Biochemist: Which surface does this antibody Fv cover on its target, a cupin domain-containing protein from Rhodocyclales?

Target: MIFRHNDMHVEHKTGIHDGQGEVSLRYLIERNTHPNLRLLTWMHVAPGASVGLHHHRLETEYYLLLKGAVRVNDNGSISDMHAGDLLQTASGQGHALENIGDETADLLVFVVTHAEHPLNTRSSV

Starting design: VH: QVQLLESGGGLVQPGGSLRLSCAASGFSLDDDHMSWVRQAPGKGLEWVSGIRGRSRATYYADSVKGRFTISRDNSKNTLYLQMNSLRAEDTAVYYCARRGPVLEGNNKLHYWGQGTLVTVSS VL: QSVLTQPPSASGTPGQRVTISCSGSSSNIGDHSVSWYQQLPGTAPKLLIYKNDERPSGVPDRFSGSKSGTSASLAISGLQSEDEADYYCSAQDSSLNNAVFGGGTKLTVL

A model of the two together, with the target as the first chain:
Amino acid sequence: MIFRHNDMHVEHKTGIHDGQGEVSLRYLIERNTHPNLRLLTWMHVAPGASVGLHHHRLETEYYLLLKGAVRVNDNGSISDMHAGDLLQTASGQGHALENIGDETADLLVFVVTHAEHPLNTRSSV
Amino acid sequence: QVQLLESGGGLVQPGGSLRLSCAASGFSLDDDHMSWVRQAPGKGLEWVSGIRGRSRATYYADSVKGRFTISRDNSKNTLYLQMNSLRAEDTAVYYCARRGPVLEGNNKLHYWGQGTLVTVSS
Amino acid sequence: QSVLTQPPSASGTPGQRVTISCSGSSSNIGDHSVSWYQQLPGTAPKLLIYKNDERPSGVPDRFSGSKSGTSASLAISGLQSEDEADYYCSAQDSSLNNAVFGGGTKLTVL
């Protein structure tokens, strides 16, 4: 099945996760359509905009930089990413991202939930 | 130590122009997000304009858009606010302020100058 | 006038606890963290609280913040005479794409 670009939902956000500036999220698949792929988006980050520092629990998030230049907080380490670079943030880790370039930065962003959720796996009988 | 010092305020007639300066020390403007915030006499705080670090992206409140221009000179480590077509309602103390490091979880205005007064009066 | 609503004044006596409310909407306090600024008479604003409840270095722990839904609160315990100031809440607003402030609350220490 082909998901057409013009049929995808686009959400425009400002200050995502206490960041600054405009970020748009193109949902490549609708939310809640896959049990373990919670998020699959094409993210556009305006010049100087940012995704603020936040932490993940019982999931892993990936940022693949497709275009532009970004600076990231990788679980406490500040580093620059170049096109083709992948940032992995595992459960219990945090990350933040800022577009340090003059053009829109493009990222593929996806979140994989862990096979065991604490509430579901801790149900004892 | 981070320090911000505003200057360039004064008395101006409606329709006139002024350029405010904010001299920064203890950090480089090149990598930082800066804002201008104003406070009319006896009134509250109003965000006016911002410039984002390395991207040079600029942003304005609707009340000043098209009349004010924020800029910086990295060689002088100085932020500017060019104010044109001034109106009586632009009368205020103008503060420059520096955002905290967003990559470290803080995007709020941590550092403020002491302000410079702009009076727009006939 | 201001996007965020605060009471115009508050008062207390030394040693008491005082709270200052801040009311907004889903596009500001609902979606974004709240900060608080203290402005002593004749001085520039000073950041007092950020990320709803965190204090910058040098701010006493008798200042605390909280957020619920589209509202926020600043609490000052053990009130002191030097706490007499104007207090402003602030948050980003998604629809305005900028920071917004409350109208301010003048705190008087009796």
């Amino acid at each position: 099945m082909i998901f057409r670009h013009n049929d995808m939902h686009v959400e425009h956000k400002t200050g995502i996760h206490d960041g600054q500036g405009e970020v748009s999220l193109r949902y490549l698949i609708e939310r809640n359509t896959h049990p373990n792929l919670r998020l699959l988006t094409w993210m556009h980050v305006a010049p100087g905009a940012s995704v603020g520092l936040h932490h993940h629990r019982l999931e892993t998030e990936y940022y693949l930089l497709l275009k532009g230049a970004v600076r990231v907080n990788d679980n406490g380490s500040i580093s620059d990413m170049h096109a083709g670079d992948l940032l992995q943030t595992a459960s219990g880790q945090g990350h933040a991202l800022e577009n340090i370039g003059d053009e829109t930065a493009d990222l593929l962003v996806f979140v994989v939930t862990h096979a065991e959720h604490p509430l579901n796996t801790r149900s004892s009988v | 130590q981070v320090q911000l010092l505003e200057s360039g305020g004064g008395l101006v007639q409606p329709g006139g122009s002024l350029r405010l300066s904010c001299a920064a020390s203890g950090f480089s403007l090149d990598d930082d997000h800066m804002s201008w915030v104003r406070q009319a006499p006896g009134k509250g705080l109003e965000w006016v304009s911002g410039i984002r670090g390395r991207s040079r992206a600029t942003y304005y409140a609707d009340s000043v858009k098209g009349r004010f221009t924020i800029s910086r000179d990295n060689s002088k480590n100085t932020l500017y606010l060019q104010m044109n077509s001034l109106r009586a309602e632009d009368t205020a103390v103008y503060y420059c302020a520096r955002r905290g490091p967003v990559l470290e979880g803080n995007n709020k205005l941590h550092y403020w100058g002491q302000g410079t007064l702009v009076t727009v009066s006939s | 006038q201001s996007v965020l609503t605060q009471p115009p004044s508050a008062s207390g006596t030394p040693g008491q606890r005082v709270t200052i409310s801040c009311s907004g909407s889903s596009s500001n306090i609902g979606d974004h963290s709240v900060s608080w600024y203290q402005q002593l008479p004749g001085t520039a604003p000073k950041l007092l609280i950020y990320k709803n409840d965190e204090r910058p270095s040098g701010v006493p722990d008798r200042f605390s913040g909280s957020k619920s839904g589209t509202s926020a609160s600043l609490a000052i315990s053990g009130l002191q005479s030097e706490d007499e100031a104007d207090y402003y809440c602030s948050a980003q607003d998604s629809s305005l794409n900028n920071a917004v402030f409350g109208g301010g609350t003048k705190l008087t220490v009796l």

Structural biologist: It covers a strand surface including R71, I78 and E98, plus loops around D18, P47 and D102. Numbering runs sequentially along each chain; antibody residues carry VH or VL, and the rest are the target's. All structures and changes in binding here are predictions, not measurements.

Biochemist: What happens with VH S55→W, Y59→T, L103→V and N107→R?

Structural biologist: This variant ranks far worse. It cannot be placed reliably, so its contacts are unknown. In the starting design, VH L103 in CDR-H3 nestles against R71, V72, I78, A96, L97 and E98, while VH S55 and N107 hydrogen-bond to the target's backbone. Any of these could have been disturbed.

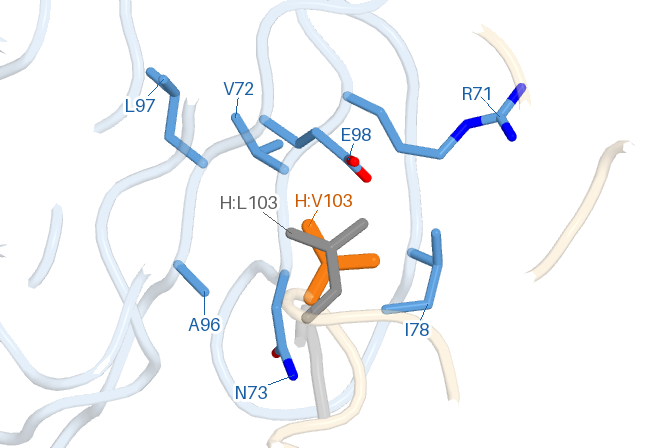
VH L103→V beside R71, I78 and A96, with the old side chain gray, the new one orange and the target blue. In every panel, a dashed line is a polar contact in that particular model; a bond that most other predictions lack is treated as absent in the text.

Biochemist: And VH L103→Y with N107→S?

Structural biologist: It is a much poorer predicted binder. The tyrosine keeps the backbone hydrogen bond to N73 but lies against only N73 and I78, perhaps fitting the patch less well than leucine. The shorter serine loses the bonds to the D18 and G19 backbone, and bonds elsewhere to P47, Q20 and G19 vanish.

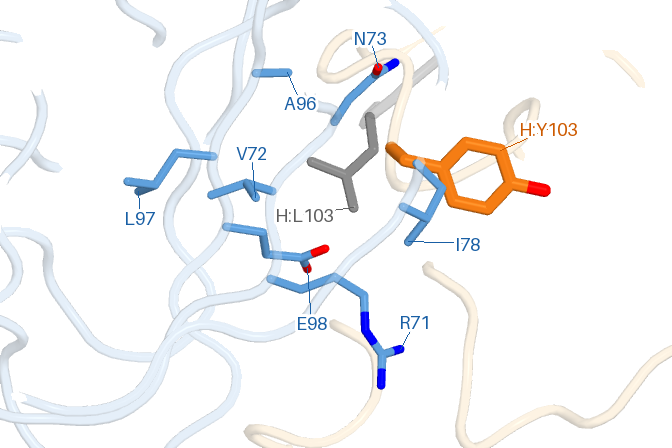
VH L103→Y near R71, N73 and I78.

Biochemist: What about VH H33→R in CDR-H1 and R52→Y in CDR-H2?

Structural biologist: The pair is predicted to be helpful and becomes the running best. The pose shifts: VH 33 gives up its hydrogen bond to E98 and just reaches D18, while VH 52 leaves P47 and G48 to rest against Q20. VH V102 gains contact with E98, and VL H32 bonds to D18. The benefit may come from this overall reseating.

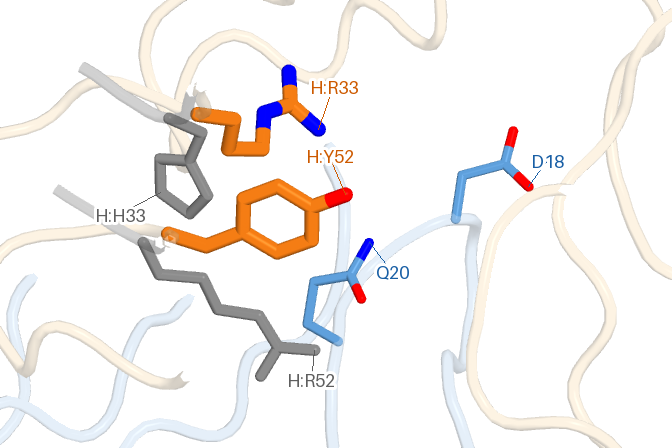
VH R52→Y and H33→R near D18 and Q20, with the old binder superimposed on the new pose.

Biochemist: From there, how do VH R33→S, Y52→A, L103→F and N107→Y fare?

Structural biologist: They are predicted to destabilize the complex greatly. Serine bonds to Q20, but alanine only grazes it, and VH Y107 hardly reaches D18. Phenylalanine covers leucine's patch without the backbone bond to N73. Touching the same residues apparently does not guarantee an equivalent fit, though no single mutation can be blamed.

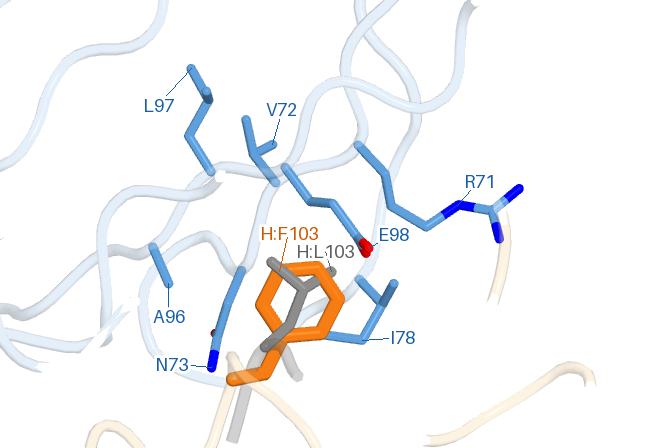
VH L103→F among R71, N73, I78 and E98.

Biochemist: What do VH D31→S and R54→Y do?

Structural biologist: They give a better predicted binder, and both are carried forward. VH R54 puts a positive charge beside R71; tyrosine removes that likely repulsion, lies against R71 and I100, and keeps the backbone bond to E98. VH R33 also gains a bond to the D18 backbone. VH 31 makes no lasting contact either way, so the tyrosine is the likelier, though unproven, cause.

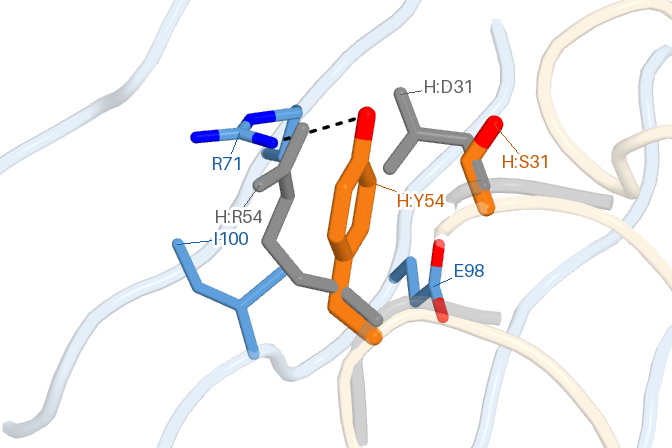
VH R54→Y and D31→S, shown with R71, E98 and I100.

Biochemist: How about VH L103→Q and G105→S with VL S94→N and N97→D?

Structural biologist: That ranks far below the running best, and no trustworthy pose emerges. Previously VH G105 skimmed L53, and the VL positions sat by T14. A polar amide at VH 103 may suit the largely nonpolar patch poorly, but that is an inference from chemistry.

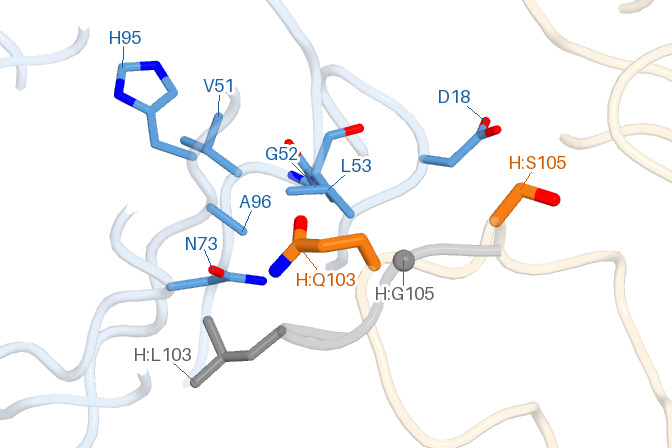
VH L103→Q and G105→S near L53, N73 and A96, with the variant overlaid on the earlier design's pose.

Biochemist: And VL S94→T with L96→V, in CDR-L3?

Structural biologist: The predicted effect is harmful. Threonine rests against T14 as serine does, and VL 96 has no persistent target contact in either form. The contacts do not explain the decline.

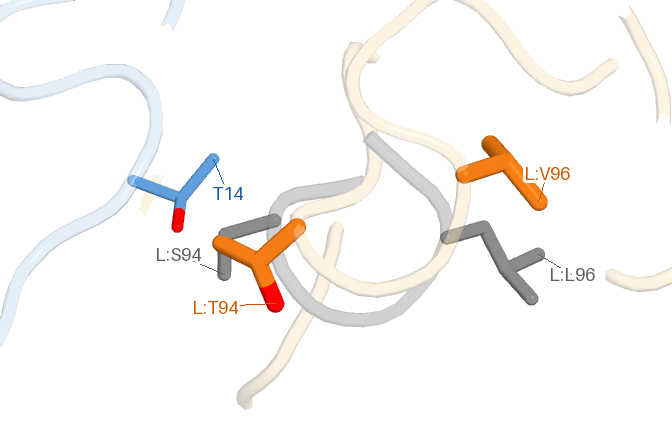
VL S94→T and L96→V, shown with T14.

Biochemist: What comes of VH S55→R, Y59→W and L103→F with VL S33→T?

Structural biologist: A far poorer predicted binder, whose placement is too uncertain to read. The mutations enlarge two residues at the interface's edge, near G48 and Q20, and alter both the central leucine and a serine bonded to D18. Crowding is plausible but cannot be located.

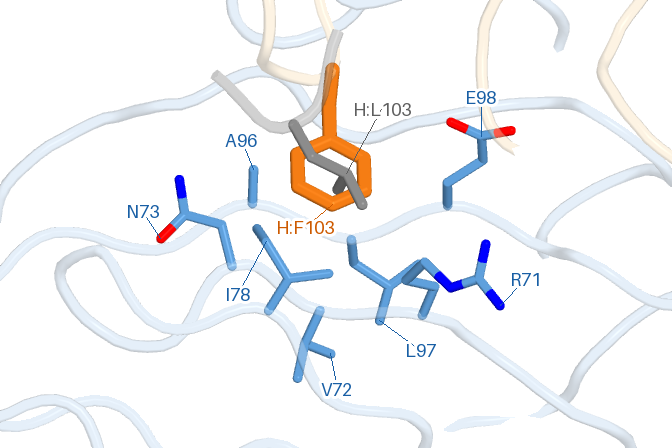
VH L103→F beside V72, I78 and A96.

Biochemist: What about VH P101→S with VL S94→T?

Structural biologist: This variant ranks worse. T14 contact persists, and VH V102 even gains contact with G19. VH 101 stays clear of the target, so contacts offer no explanation; losing proline might loosen CDR-H3.

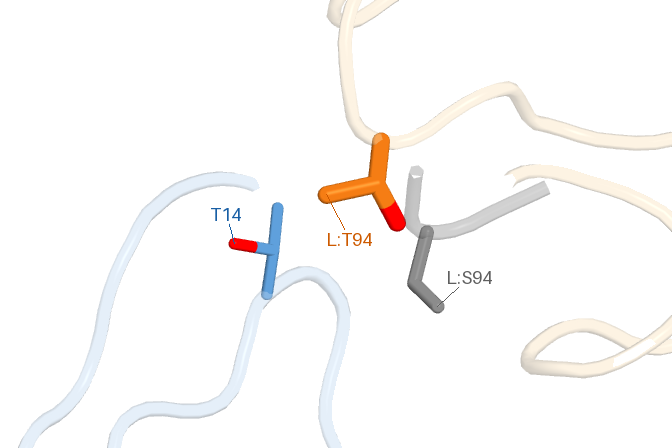
VL S94→T next to T14.

Biochemist: How do VL D31→K and S33→K, in CDR-L1, turn out?

Structural biologist: They are predicted to be very harmful. VL S33 hydrogen-bonds to D18 through both backbone and side chain, whereas lysine merely leans against it. VL 31 only brushes D18 either way. Neither lysine forms a salt bridge, so added positive charge seems a poor substitute for well-placed hydrogen bonds.

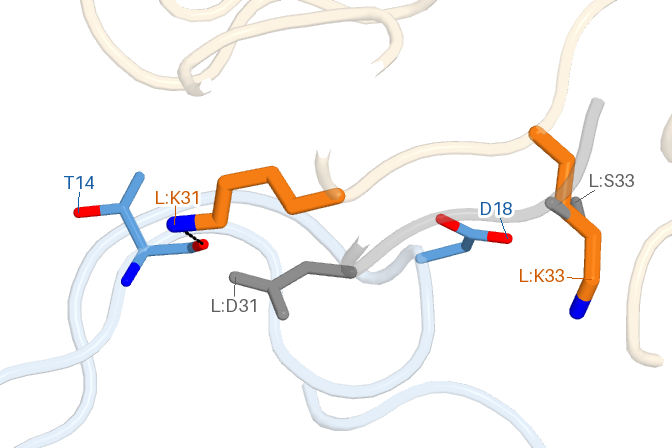
VL S33→K and D31→K near T14 and D18.

Biochemist: And VH R33→N, Y54→F and G105→L with VL D31→H?

Structural biologist: These are predicted to destabilize the complex substantially. Asparagine bonds to Q20 instead of the D18 backbone. Phenylalanine still lies against R71 and I100, but the backbone bond to E98 goes. VH L105 and VL H31 make no lasting contact. New bonds elsewhere, to Q20 and L53, apparently do not compensate.

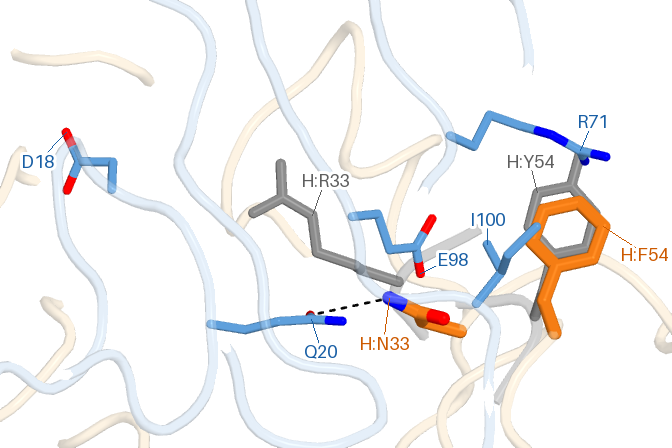
VH Y54→F and R33→N with D18, Q20, R71, E98 and I100.

Biochemist: What happens with VH Y54→S and G105→P?

Structural biologist: The variant ranks far worse. Serine keeps the backbone bond to E98 but loses the ring's contact with R71 and I100, suggesting that this coverage matters. Proline skims L53 as glycine does, yet it could strain CDR-H3, so the blame may be shared.

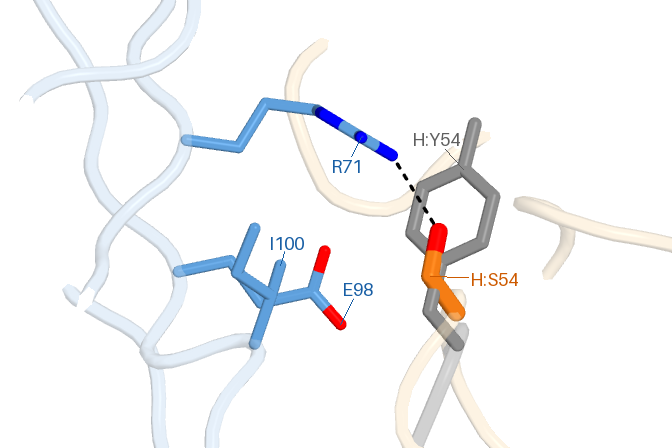
VH Y54→S facing R71, E98 and I100.

Biochemist: What about VH G53→K and E104→M?

Structural biologist: It is a poorer predicted binder. Lysine forms a salt bridge with E98, methionine reaches I78, and VH K108 pairs with D18. However, VH Y54 loses its R71 contact and backbone bond to E98, and VH R33 switches from D18 to G48. New salt bridges alone do not ensure a gain, and the cause remains unclear.

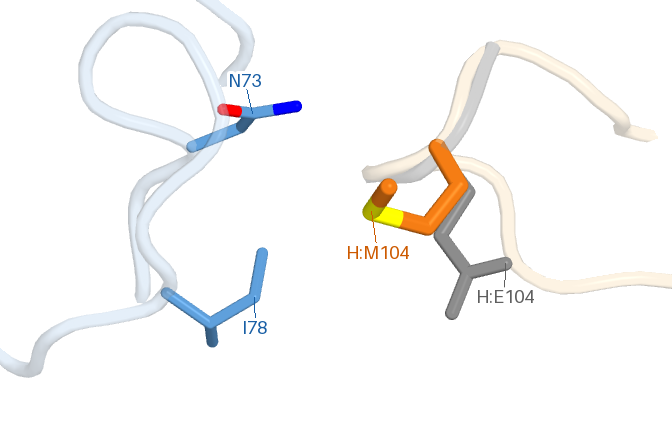
VH E104→M near N73 and I78.

Biochemist: And VH Y59→R with VL D31→V?

Structural biologist: That is predicted to be harmful. Tyrosine brushes Q20 and G21, arginine only G21, and VL 31 stays at the fringe of D18. Such faint changes do not account for the result.

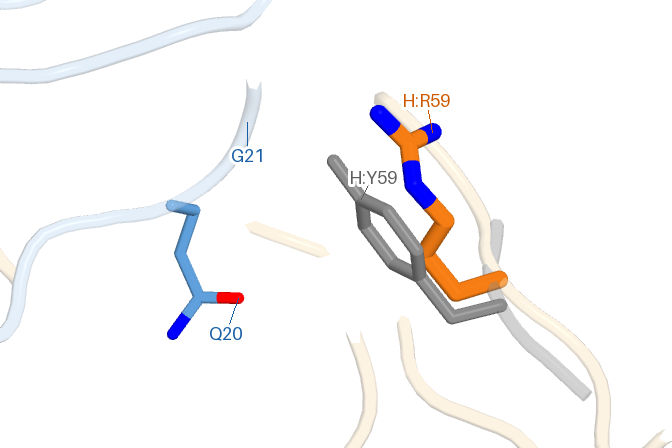
VH Y59→R beside Q20 and G21.

Biochemist: How do VH S55→G, E104→L and K108→G fare with VL S94→T?

Structural biologist: Together they are predicted to stabilize the complex, making this the running best. The mutated residues themselves touch little: VH L104 grazes L53 and N73, VL T94 eases away from T14, and neither glycine makes lasting contact. VH Y52 now also covers G21 and G48, and VH R33 trades D18 for a bond to Q20. VH Y54 exchanges its R71 packing and backbone bond to E98 for hydrogen bonds to both through its side chain. The gain may reflect this resettling. VL S94→T also appears in two poorer variants, so it earns no individual credit.

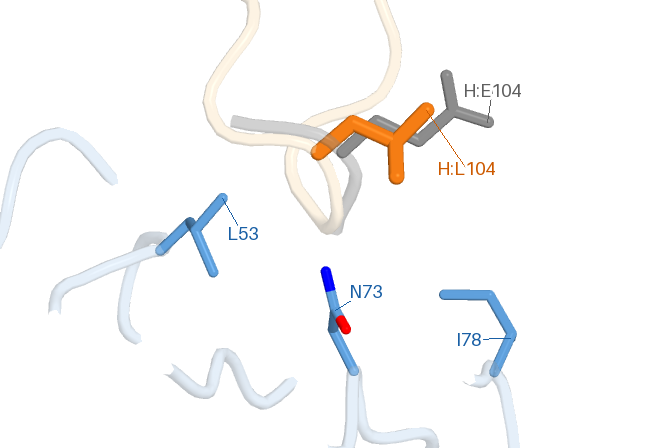
VH E104→L near L53, N73 and I78.

Biochemist: What of VH R56→L, R99→P and L104→I with VL T94→L?

Structural biologist: This ranks much worse. VH R56 forms a salt bridge with D102 and hydrogen-bonds to the I100 and G101 backbone; leucine stays against that region but can do neither. VH P99 loses a faint touch on Q20, VH I104 changes little, and VL L94 rests against T14. Bonds from VH Y54 to R71 and VH N107 to D18 also disappear. Losing the arginine's network is a plausible cause, though proline may also distort CDR-H3.

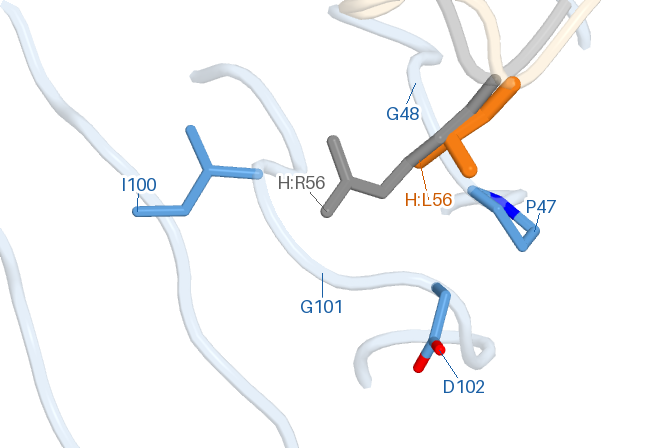
VH R56→L with P47, I100, G101 and D102.

Biochemist: Which design is best overall?

Structural biologist: The one carrying VH D31→S, H33→R, R52→Y, R54→Y, S55→G, E104→L and K108→G with VL S94→T. It ranks far better than the start, and its predicted interface is confident.

Final design: VH: QVQLLESGGGLVQPGGSLRLSCAASGFSLDSDRMSWVRQAPGKGLEWVSGIYGYGRATYYADSVKGRFTISRDNSKNTLYLQMNSLRAEDTAVYYCARRGPVLLGNNGLHYWGQGTLVTVSS VL: QSVLTQPPSASGTPGQRVTISCSGSSSNIGDHSVSWYQQLPGTAPKLLIYKNDERPSGVPDRFSGSKSGTSASLAISGLQSEDEADYYCSAQDTSLNNAVFGGGTKLTVL

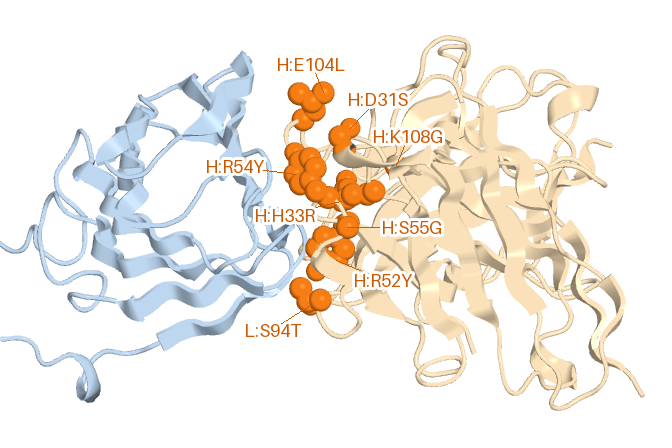
The whole final complex, with the target pale blue, the binder pale orange and side chains that differ from the start as orange spheres.

Biochemist: So what does this target want from a binder?

Structural biologist: The predictions favor leucine at VH 103, against the patch around V72, I78 and A96, with its backbone bonded to N73. Every variant replacing it ranks far worse, although each carries other mutations. They favor tyrosines at VH 52, over Q20, G21 and G48, and at VH 54, by R71, E98 and I100. Arginine suits VH 56, opposite D102, and VH 33, bonding to Q20. Around D18, they favor the hydrogen-bonding side chains of VL H32, VL S33 and VH N107.

They argue against positive charge beside R71, shrinking the two tyrosines, and trading established hydrogen bonds for bulk or a merely complementary charge.